# A Designed Minibinder on the Pif1-like 2B Domain: Notes on an Interface

One lysine stands out at this site. It lies on a strand among prolines, isoleucines and leucines, and it offers a binder a positive charge to pair with in otherwise greasy surroundings. The target is the DNA helicase Pif1-like 2B domain-containing protein from the spider Araneus ventricosus; the sequence used may be one domain of it.

Target sequence: MIPATLIEYRSFDTVVDADEAVNLPPEFLKSLDRAALPTHRLTLKTGCPIILLRNLYPTKLCNGTRLYVRKTLSIVIETTILTGKGKGETVVIPQIPLMPMDLPFNFKRLQLLVRLAFPITINKS

Starting minibinder, 88 residues: DFIEEKIEKYVEIIKKILGIDDLEYTVHEVEDENGNKMYIVFAIDKDTGEIVGVIVVEDYDKYIIFNISFEKDGKVYPFTKEYLKENN

This is the structural model for those sequences.
Amino acid sequence: MIPATLIEYRSFDTVVDADEAVNLPPEFLKSLDRAALPTHRLTLKTGCPIILLRNLYPTKLCNGTRLYVRKTLSIVIETTILTGKGKGETVVIPQIPLMPMDLPFNFKRLQLLVRLAFPITINKS
Amino acid sequence: DFIEEKIEKYVEIIKKILGIDDLEYTVHEVEDENGNKMYIVFAIDKDTGEIVGVIVVEDYDKYIIFNISFEKDGKVYPFTKEYLKENN
Repeated sequence: MIPATLIEYRSFDTVVDADEAVNLPPEFLKSLDRAALPTHRLTLKTGCPIILLRNLYPTKLCNGTRLYVRKTLSIVIETTILTGKGKGETVVIPQIPLMPMDLPFNFKRLQLLVRLAFPITINKS
Repeated sequence: DFIEEKIEKYVEIIKKILGIDDLEYTVHEVEDENGNKMYIVFAIDKDTGEIVGVIVVEDYDKYIIFNISFEKDGKVYPFTKEYLKENN
């Protein structure tokens, strides 16, 4: 019933090794900024173009597939595929666990594995 | 099988927590970046057609991890449960 709104999707981060958890405070994990790592605080709204960061369904949902946000639901996003073989199809994307392999420590991020394709300027002035 | 039985169990738990009379689910098999199997499960309120819960199953050689999320009263509740596989 509510019109398209700006929704924030926060990641859920878990340190795999309990010994490492003492040295990896949550604010450090939240601050990590890497190209293939989805952001901790991902803000989306209906109409946002996004890019998939991981292969999910070859051949329709691949790393680099462009999508358009149709609905920003609480635990999923509903999208339309913009490029490739699945163009025009509606797919639902949930938060998916990702363990980055290029770090000297092990942690898992549960997040939407997407990024905004084009920055959306949100001007409050 | 074990994964299916646990999926049904967690869907039933979501059903009870949310007080939903008729909850269905769909299962989608995918692969992670390392070729390990994953299952994405959407729990759907049959009356509204809305997705009210998600289960992501990570199927590794030695263990299986269930990542369960549902929404209640505008808040998301994530849970993780790990099961060791038989080593013999």

The lysine is the target's K108. Around it run P94, Q95, I96, P97 and L98, with L110 on a strand close by. I75 and V76 sit in one loop, L56 and Y57 in another, and R54 adds a second positive charge.

The starting binder lays a sheet over this surface. Its E58 forms a salt bridge with K108 and packs on P97, while its F42 fills the space between V76, V92 and P94. Its H28 and V30 cover Y57, and its own V76 and P78 reach the target's F12.

All structures and binding outcomes described here are computed, and none has been measured. Each variant is compared with the parent sequence, meaning the best-ranked design so far.

## The E33 loop and the middle of strand 3

The first variant combines E33Y, V52D and V54T. In the parent sequence, the binder's loop residue E33 only grazes the target's R54 and L98. On strand 3, V52 lightly touches I75, and V54 packs on I75 and P94. The variant ranks lower, and the parent sequence stays. Y33 does pack on R54 and L98, D52 remains at the edge of I75, and T54 keeps both of V54's contacts. Perhaps the added polarity beside I75 and P94 costs more than the tyrosine gains, but the three mutations cannot be separated.

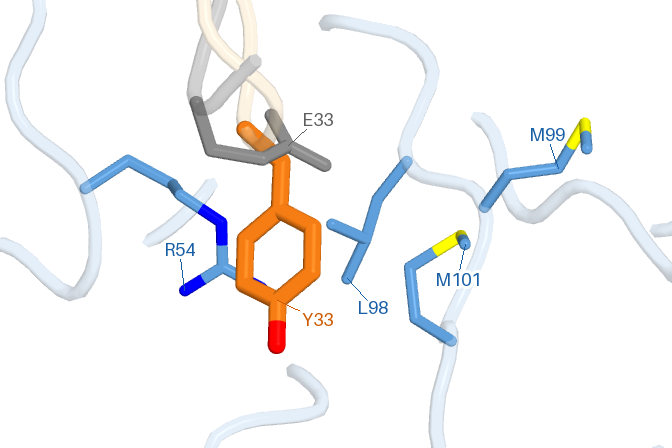
E33Y near the target's R54, L98, M99 and M101, with the old side chain in gray, the new one in orange and target residues in blue. The close-ups each come from a single predicted structure, whose polar contacts are dashed; the text counts only contacts that most of the models share.

The next variant carries E33R, M38V and F42Y. E33 is again the loop residue near R54 and L98; M38, on strand 2, packs on I96, and F42 packs on V76, V92 and P94. Predicted affinity falls sharply, so the parent sequence is kept. The model gives no reliable placement for this variant, which leaves its new contacts unknown. An arginine near the target's R54 sets like charges close together, a plausible cost, though its two companions may share the blame.

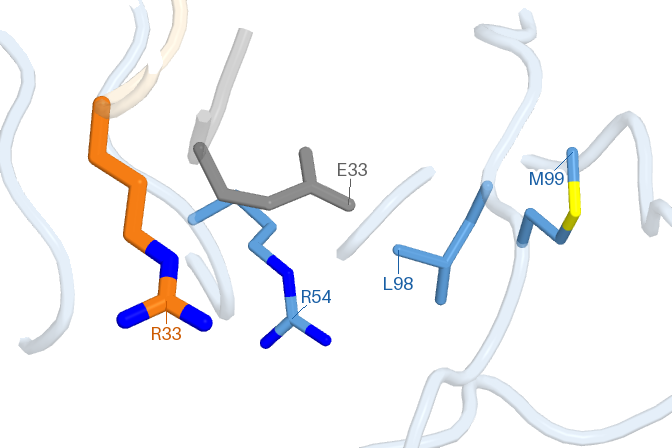
E33R laid onto the earlier design's pose, near the target's R54, L98 and M99.

Two strand 3 residues change together in V56N and E58N. The binder's V56 packs on P97, and E58 packs on the same proline while holding the salt bridge with K108. The modelled interface deteriorates badly, and the parent sequence carries on. Again the binding pose is too uncertain to read contacts from. Asparagine has no charge, so N58 cannot replace the salt bridge, and N56 is more polar than the valine that faced P97. Either change could contribute.

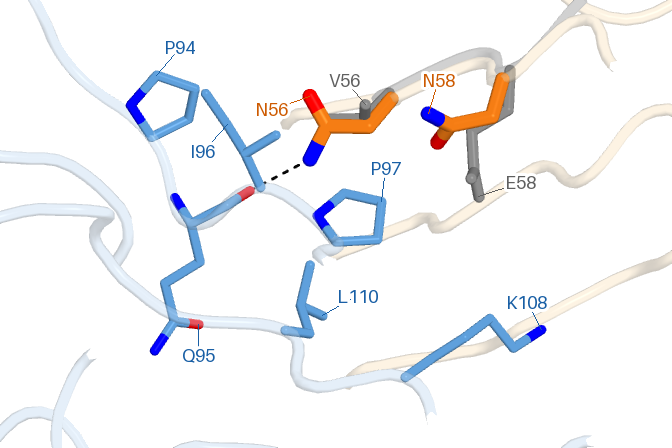
V56N and E58N near the target's P94, Q95, I96, P97, K108 and L110.

## Strand 5 and the Y57 end of strand 1

E82I is a single mutation on strand 5, at a binder position with no steady target contact. Predicted binding is reduced, and the parent sequence remains. I82 makes no steady contact either. Elsewhere, the binder's E71 gains a hydrogen bond to the target's S74, which would not be expected to hurt. The contacts do not explain this result.

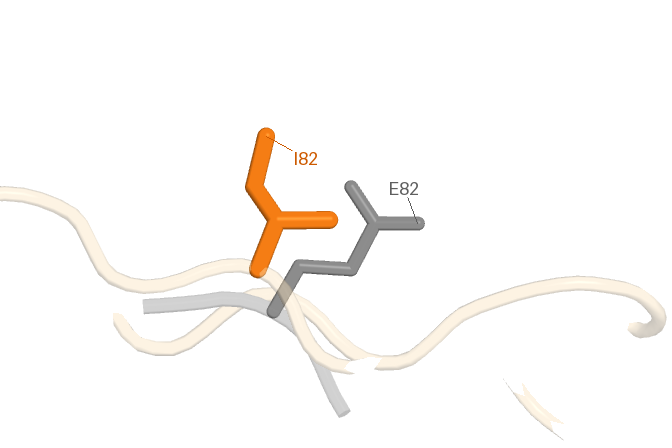
E82I on the binder's strand 5, where no target residue is close enough to be drawn.

V30T is another single mutation, this time on strand 1, where V30 packs on the target's L56 and Y57. Predicted affinity rises, and T30 joins the parent sequence. The threonine side chain hydrogen-bonds to the backbone of L56 and still packs on Y57. Nearby, the binder's I40 and V56 both begin to pack on I96. The likely reason is that threonine, close to valine in size, adds a polar contact without giving up Y57.

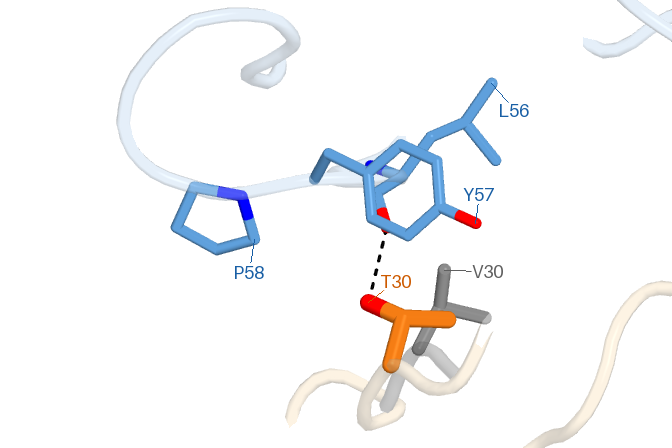
V30T near the target's L56, Y57 and P58.

## Strand 4 and its neighbors across the sheet

I65V and N67I both fall on strand 4. The binder's I65 lightly touches K108, and N67 does little more against P97 and K108. This variant ranks higher, and both mutations are carried forward. I67 now packs on P97 and L110, whereas V65 has no steady contact. The binder's P78 also gains packing on L110, while V56 loses its contact with I96. A greasy side chain facing proline and leucine probably suits this patch better than an amide, although I65V is not tested separately.

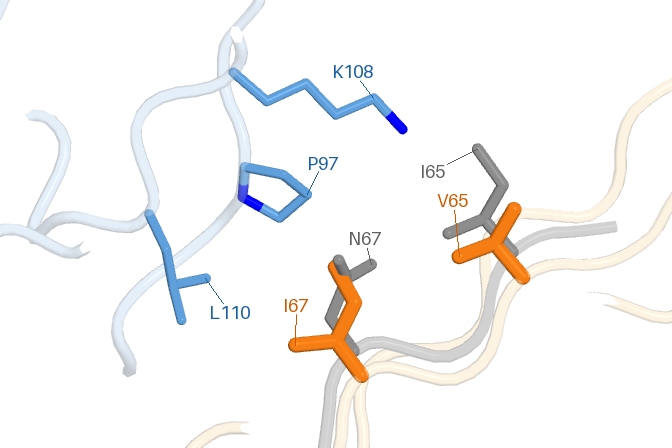
N67I and I65V near the target's P97, K108 and L110.

E29I and F42E come next. E29, on strand 1, brushes Y57; F42 packs on V76, V92 and P94. The predicted effect is negative, and the parent sequence is retained. E42 keeps packing only on V92, I29 has no steady contact, and the binder's I40 no longer packs on P94. A negative charge is a poor match for this hydrophobic surface, which may account for much of the loss, but E29I could also play a part.

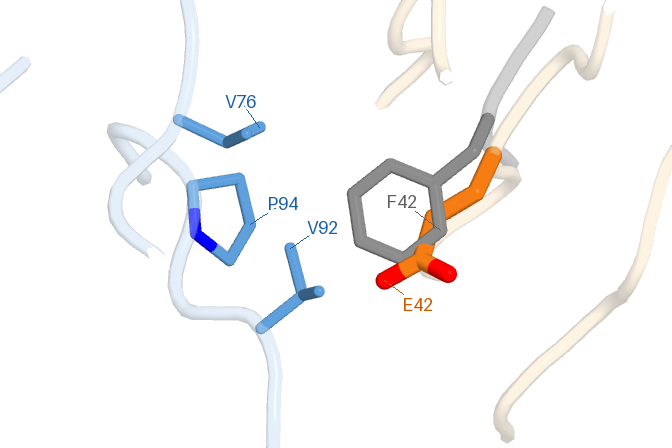
F42E near the target's V76, V92 and P94.

Three mutations arrive together in T26I, H28K and S69T. T26 has no steady target contact, H28 packs on Y57, and S69 on strand 4 lightly touches I75 and L110. The modelled interface improves, and all three enter the parent sequence. K28 still packs on Y57, I26 remains without steady contact, and T69 now packs on I75. P78, however, gives up L110. Threonine's extra methyl group may help at I75, but the gain belongs to the set and cannot be assigned to one member.

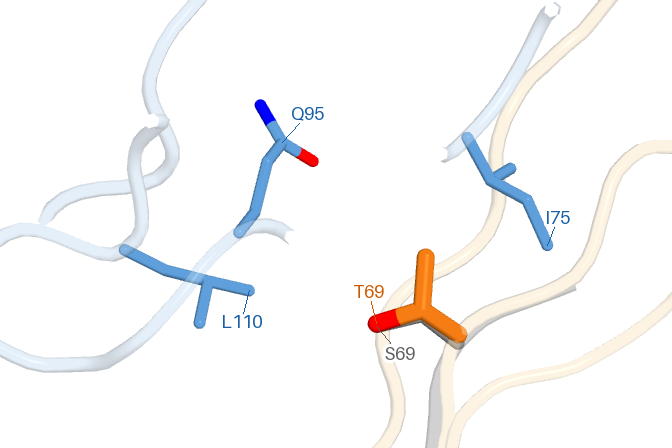
S69T near the target's I75, Q95 and L110.

## F42, the K108 pair and the R54 pair

F42Y, I64Y and T80Q form the next variant. In the current parent sequence, the binder's F42 packs on V92 and P94, while I64 and T80 have no steady target contact. Predicted binding is essentially unchanged, and the parent sequence is kept. Y42 holds both packing contacts and adds a hydrogen bond to the target's Y57. Y64 finds no steady partner, and Q80 just reaches K108. Tyrosine keeps the aromatic ring, which may be why it is tolerated, yet its extra hydrogen bond brings no visible net gain here.

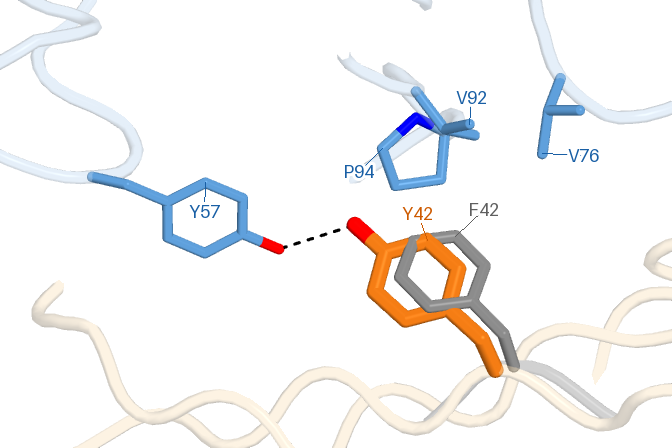
F42Y near the target's Y57, V76, V92 and P94.

E58K reverses the charge at the K108 pair, and I67L accompanies it. The binder's E58 packs on P97 and bridges to K108; I67 packs on P97 and L110. This variant ranks far lower, leaving the parent sequence in place. K58 still packs on P97 and its side chain hydrogen-bonds to that residue's backbone, while L67 reproduces the contacts of I67. The binder's E82 picks up a salt bridge with K108, but I40 loses I96 and Y60 loses its hydrogen bond to K108. Two lysines facing each other offer a reasonable explanation, though I67L is not isolated.

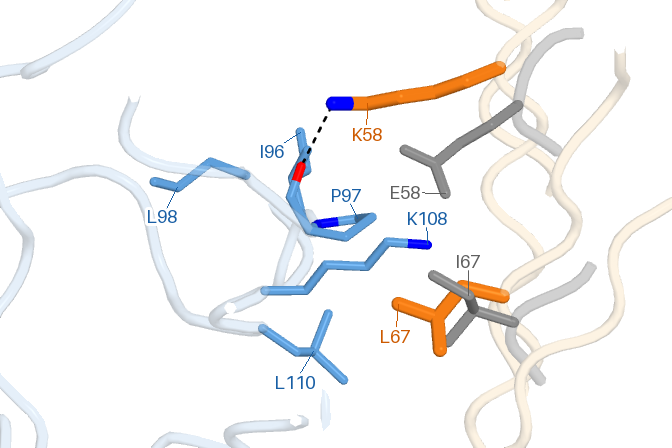
E58K and I67L near the target's I96, P97, L98, K108 and L110.

E33R returns, now with F42N. In the current parent sequence, the binder's E33 packs on R54, forms a salt bridge with it, and hydrogen-bonds through its side chain to the backbone of M99. F42 packs on V92 and P94. Predicted affinity drops steeply, and the parent sequence is unchanged. No trustworthy pose emerges, so the new contacts cannot be described. R33 would replace an attraction to R54 with a repulsion, and N42 would put a polar amide where a ring had been; the separate costs are unknown.

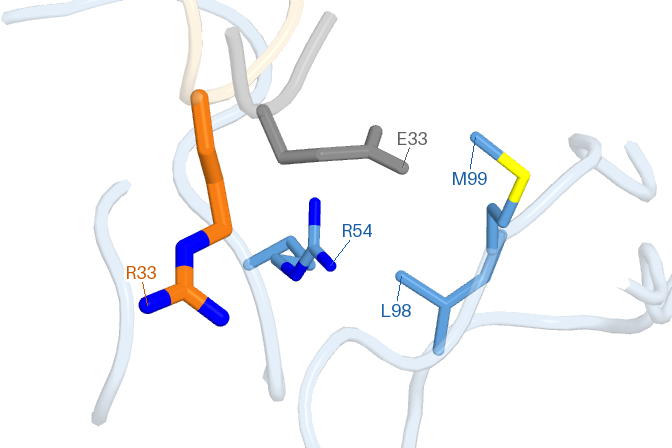
E33R near the target's R54, L98 and M99.

## V54, T80 and T30 examined singly

V54A tests one strand 3 position alone. The parent's V54 packs on the target's P94. Predicted binding is reduced, and V54 stays. A54 makes only light contact with I75 and P94; elsewhere, the binder's I40 loses I96 and Y60 loses its hydrogen bond to K108. Alanine is probably too small to fill the space that valine occupies.

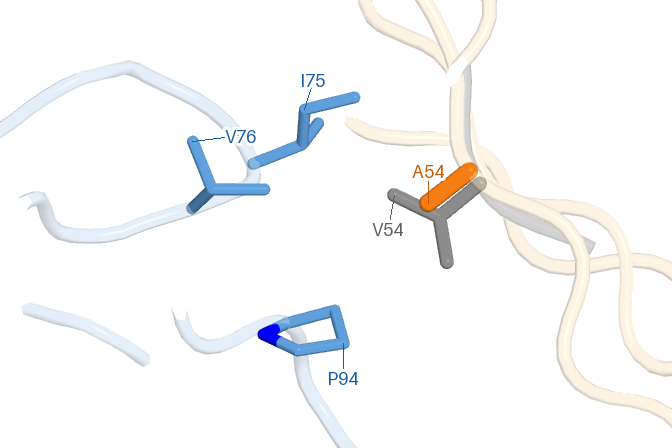
V54A near the target's I75, V76 and P94.

T80Q now appears without companions. The binder's T80, on strand 5, has no steady target contact. Predicted affinity holds level, and the parent sequence is not replaced. Q80 reaches K108 only lightly. A neutral side chain at the edge of a charged residue seems to add little.

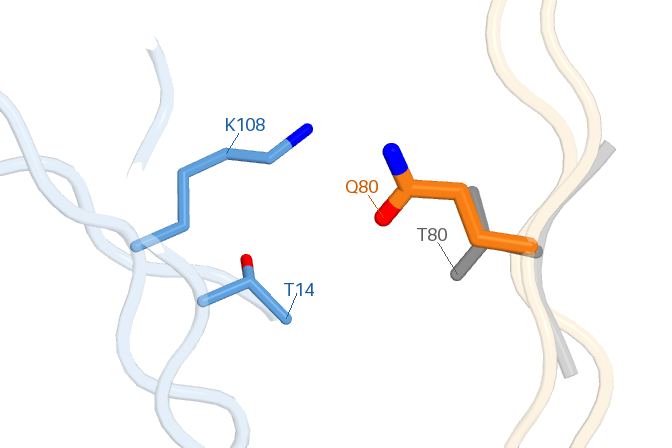
T80Q near the target's T14 and K108.

T30V reverses an earlier mutation in the current background. The binder's T30 hydrogen-bonds to the backbone of L56 and packs on Y57. The variant ranks lower, and threonine is kept. V30 packs on both L56 and Y57 but has no side-chain group for the hydrogen bond. With the position changed alone in both directions, the loss of that polar contact is the likeliest reason.

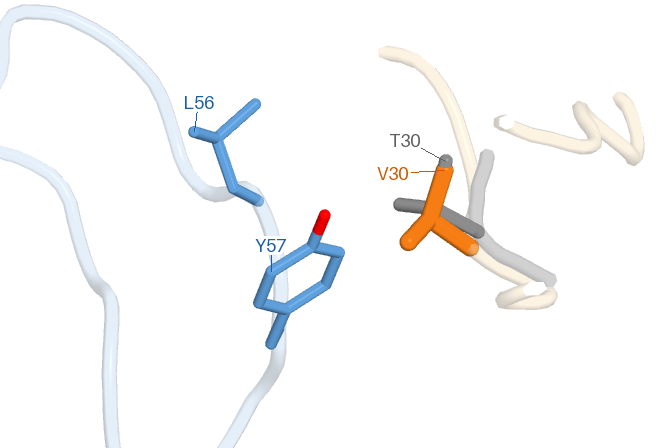
T30V near the target's L56 and Y57.

E33L, V54M and E58Y alter three contact positions at once. The binder's E33 pairs with R54 and hydrogen-bonds to the backbone of M99, V54 packs on P94, and E58 packs on P97 while bridging to K108. The predicted effect is strongly negative, and the parent sequence survives. The pose is not dependable enough to show what the new side chains touch. Leucine and tyrosine remove both acidic partners of the target's basic residues, a likely cost, but the contribution of V54M stays unresolved.

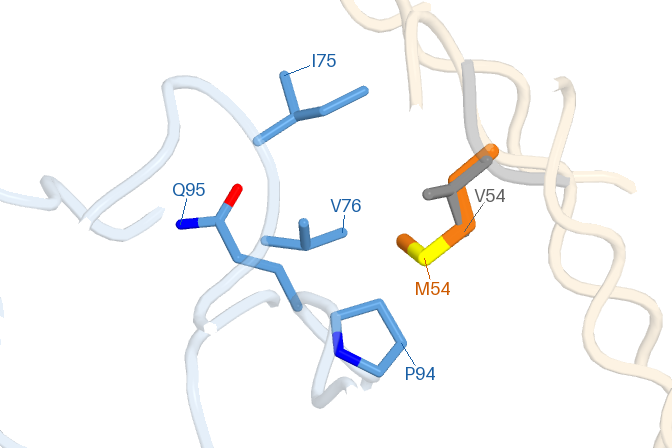
V54M laid onto the earlier design's pose, near the target's I75, V76, P94 and Q95.

## Helix 1, G53 and the I51 loop

E5K reverses a charge on helix 1, where the binder's E5 has no steady target contact. Predicted binding is unchanged, and E5 remains in the parent sequence. K5 also lacks a steady contact, which fits a position away from the interface.

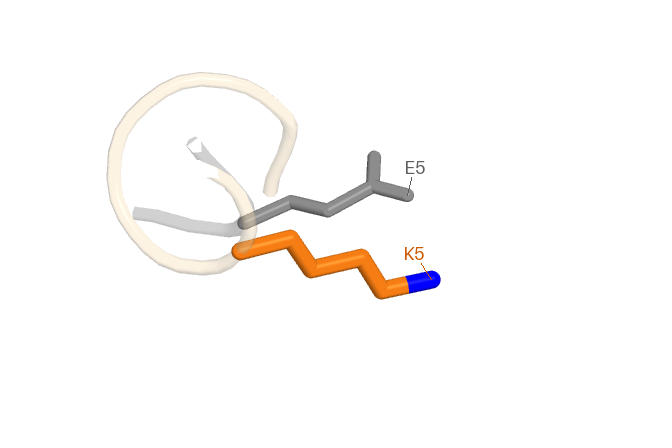
E5K on the binder's helix 1, where no target residue is close enough to be drawn.

G53S sits on strand 3, where the binder's G53 lightly touches I75. The variant ranks level with the parent sequence, which is kept. S53 has the same slight contact, so the small added side chain appears to do little at the interface.

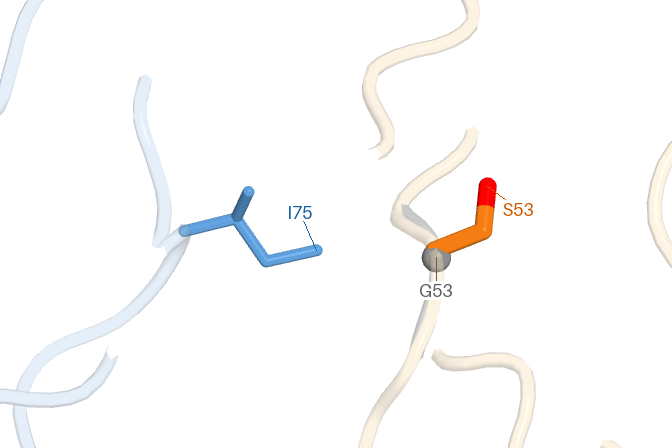
G53S near the target's I75.

I51L and F70I are paired next. The binder's loop residue I51 packs on V76 and V92, and F70 on strand 4 lightly touches I75. Predicted affinity falls, and the parent sequence stands. L51 shifts its packing to I75 and V76, losing V92, while I70 still only skims I75. P78 regains packing on L110. The different shape of leucine may fit this pocket less well, but F70I could contribute too.

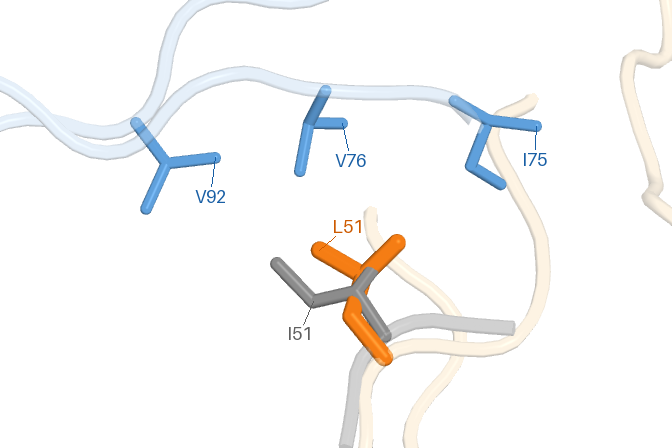
I51L near the target's I75, V76 and V92.

## The final complex

The overall best is the design that carries T26I, H28K, V30T, I65V, N67I and S69T. It ranks far higher than the starting binder, and its modelled interface is confident.

Final minibinder: DFIEEKIEKYVEIIKKILGIDDLEYIVKETEDENGNKMYIVFAIDKDTGEIVGVIVVEDYDKYIVFIITFEKDGKVYPFTKEYLKENN

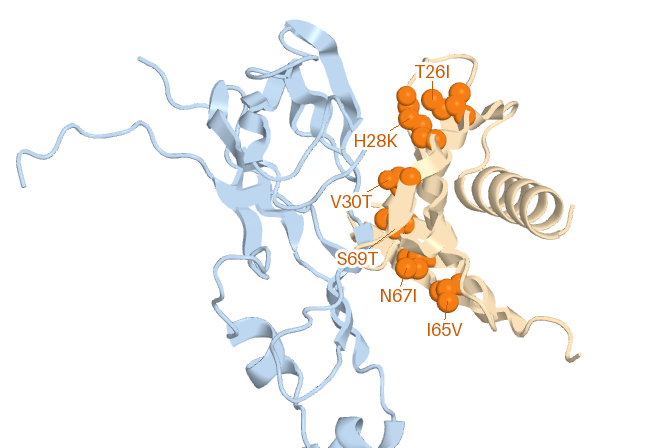
The whole final complex, with the target in pale blue, the binder in pale orange and the side chains that differ from the start as orange spheres.

## What this target wants from a binder

The predictions favor acids opposite the target's two basic residues. At binder position 58, glutamate pairs with K108 and packs on P97; asparagine, lysine and tyrosine all accompany large predicted losses. At position 33, glutamate pairs with R54, and the variants with tyrosine, arginine or leucine all rank lower. Every one of these replacements came with other mutations, so the pattern is suggestive, not isolated.

Between the charges, the surface favors well-fitted hydrophobic side chains. Position 54 favors valine: alanine alone reduces predicted binding, and the variants containing threonine or methionine also fall. Position 42 favors an aromatic ring, with tyrosine tolerated in a mixed variant and glutamate or asparagine present in poorer ones. Isoleucine at 67 suits P97 and L110, and isoleucine at 51 suits V76 and V92, though neither is tested alone.

The clearest polar lesson is at position 30, where threonine outranks valine in both single-mutation comparisons, combining a hydrogen bond to the L56 backbone with packing on Y57. Lysine at 28 and threonine at 69 belong to a favorable set, but their individual worth is unknown.

Positions 5, 53 and 80 tolerate the single changes tried and offer little predicted leverage. Position 82 is a caution: isoleucine ranks lower there without a contact to explain it. Above all, the predictions advise against placing positive charge beside R54 or K108, or polar groups against the hydrophobic patch unless they find a partner.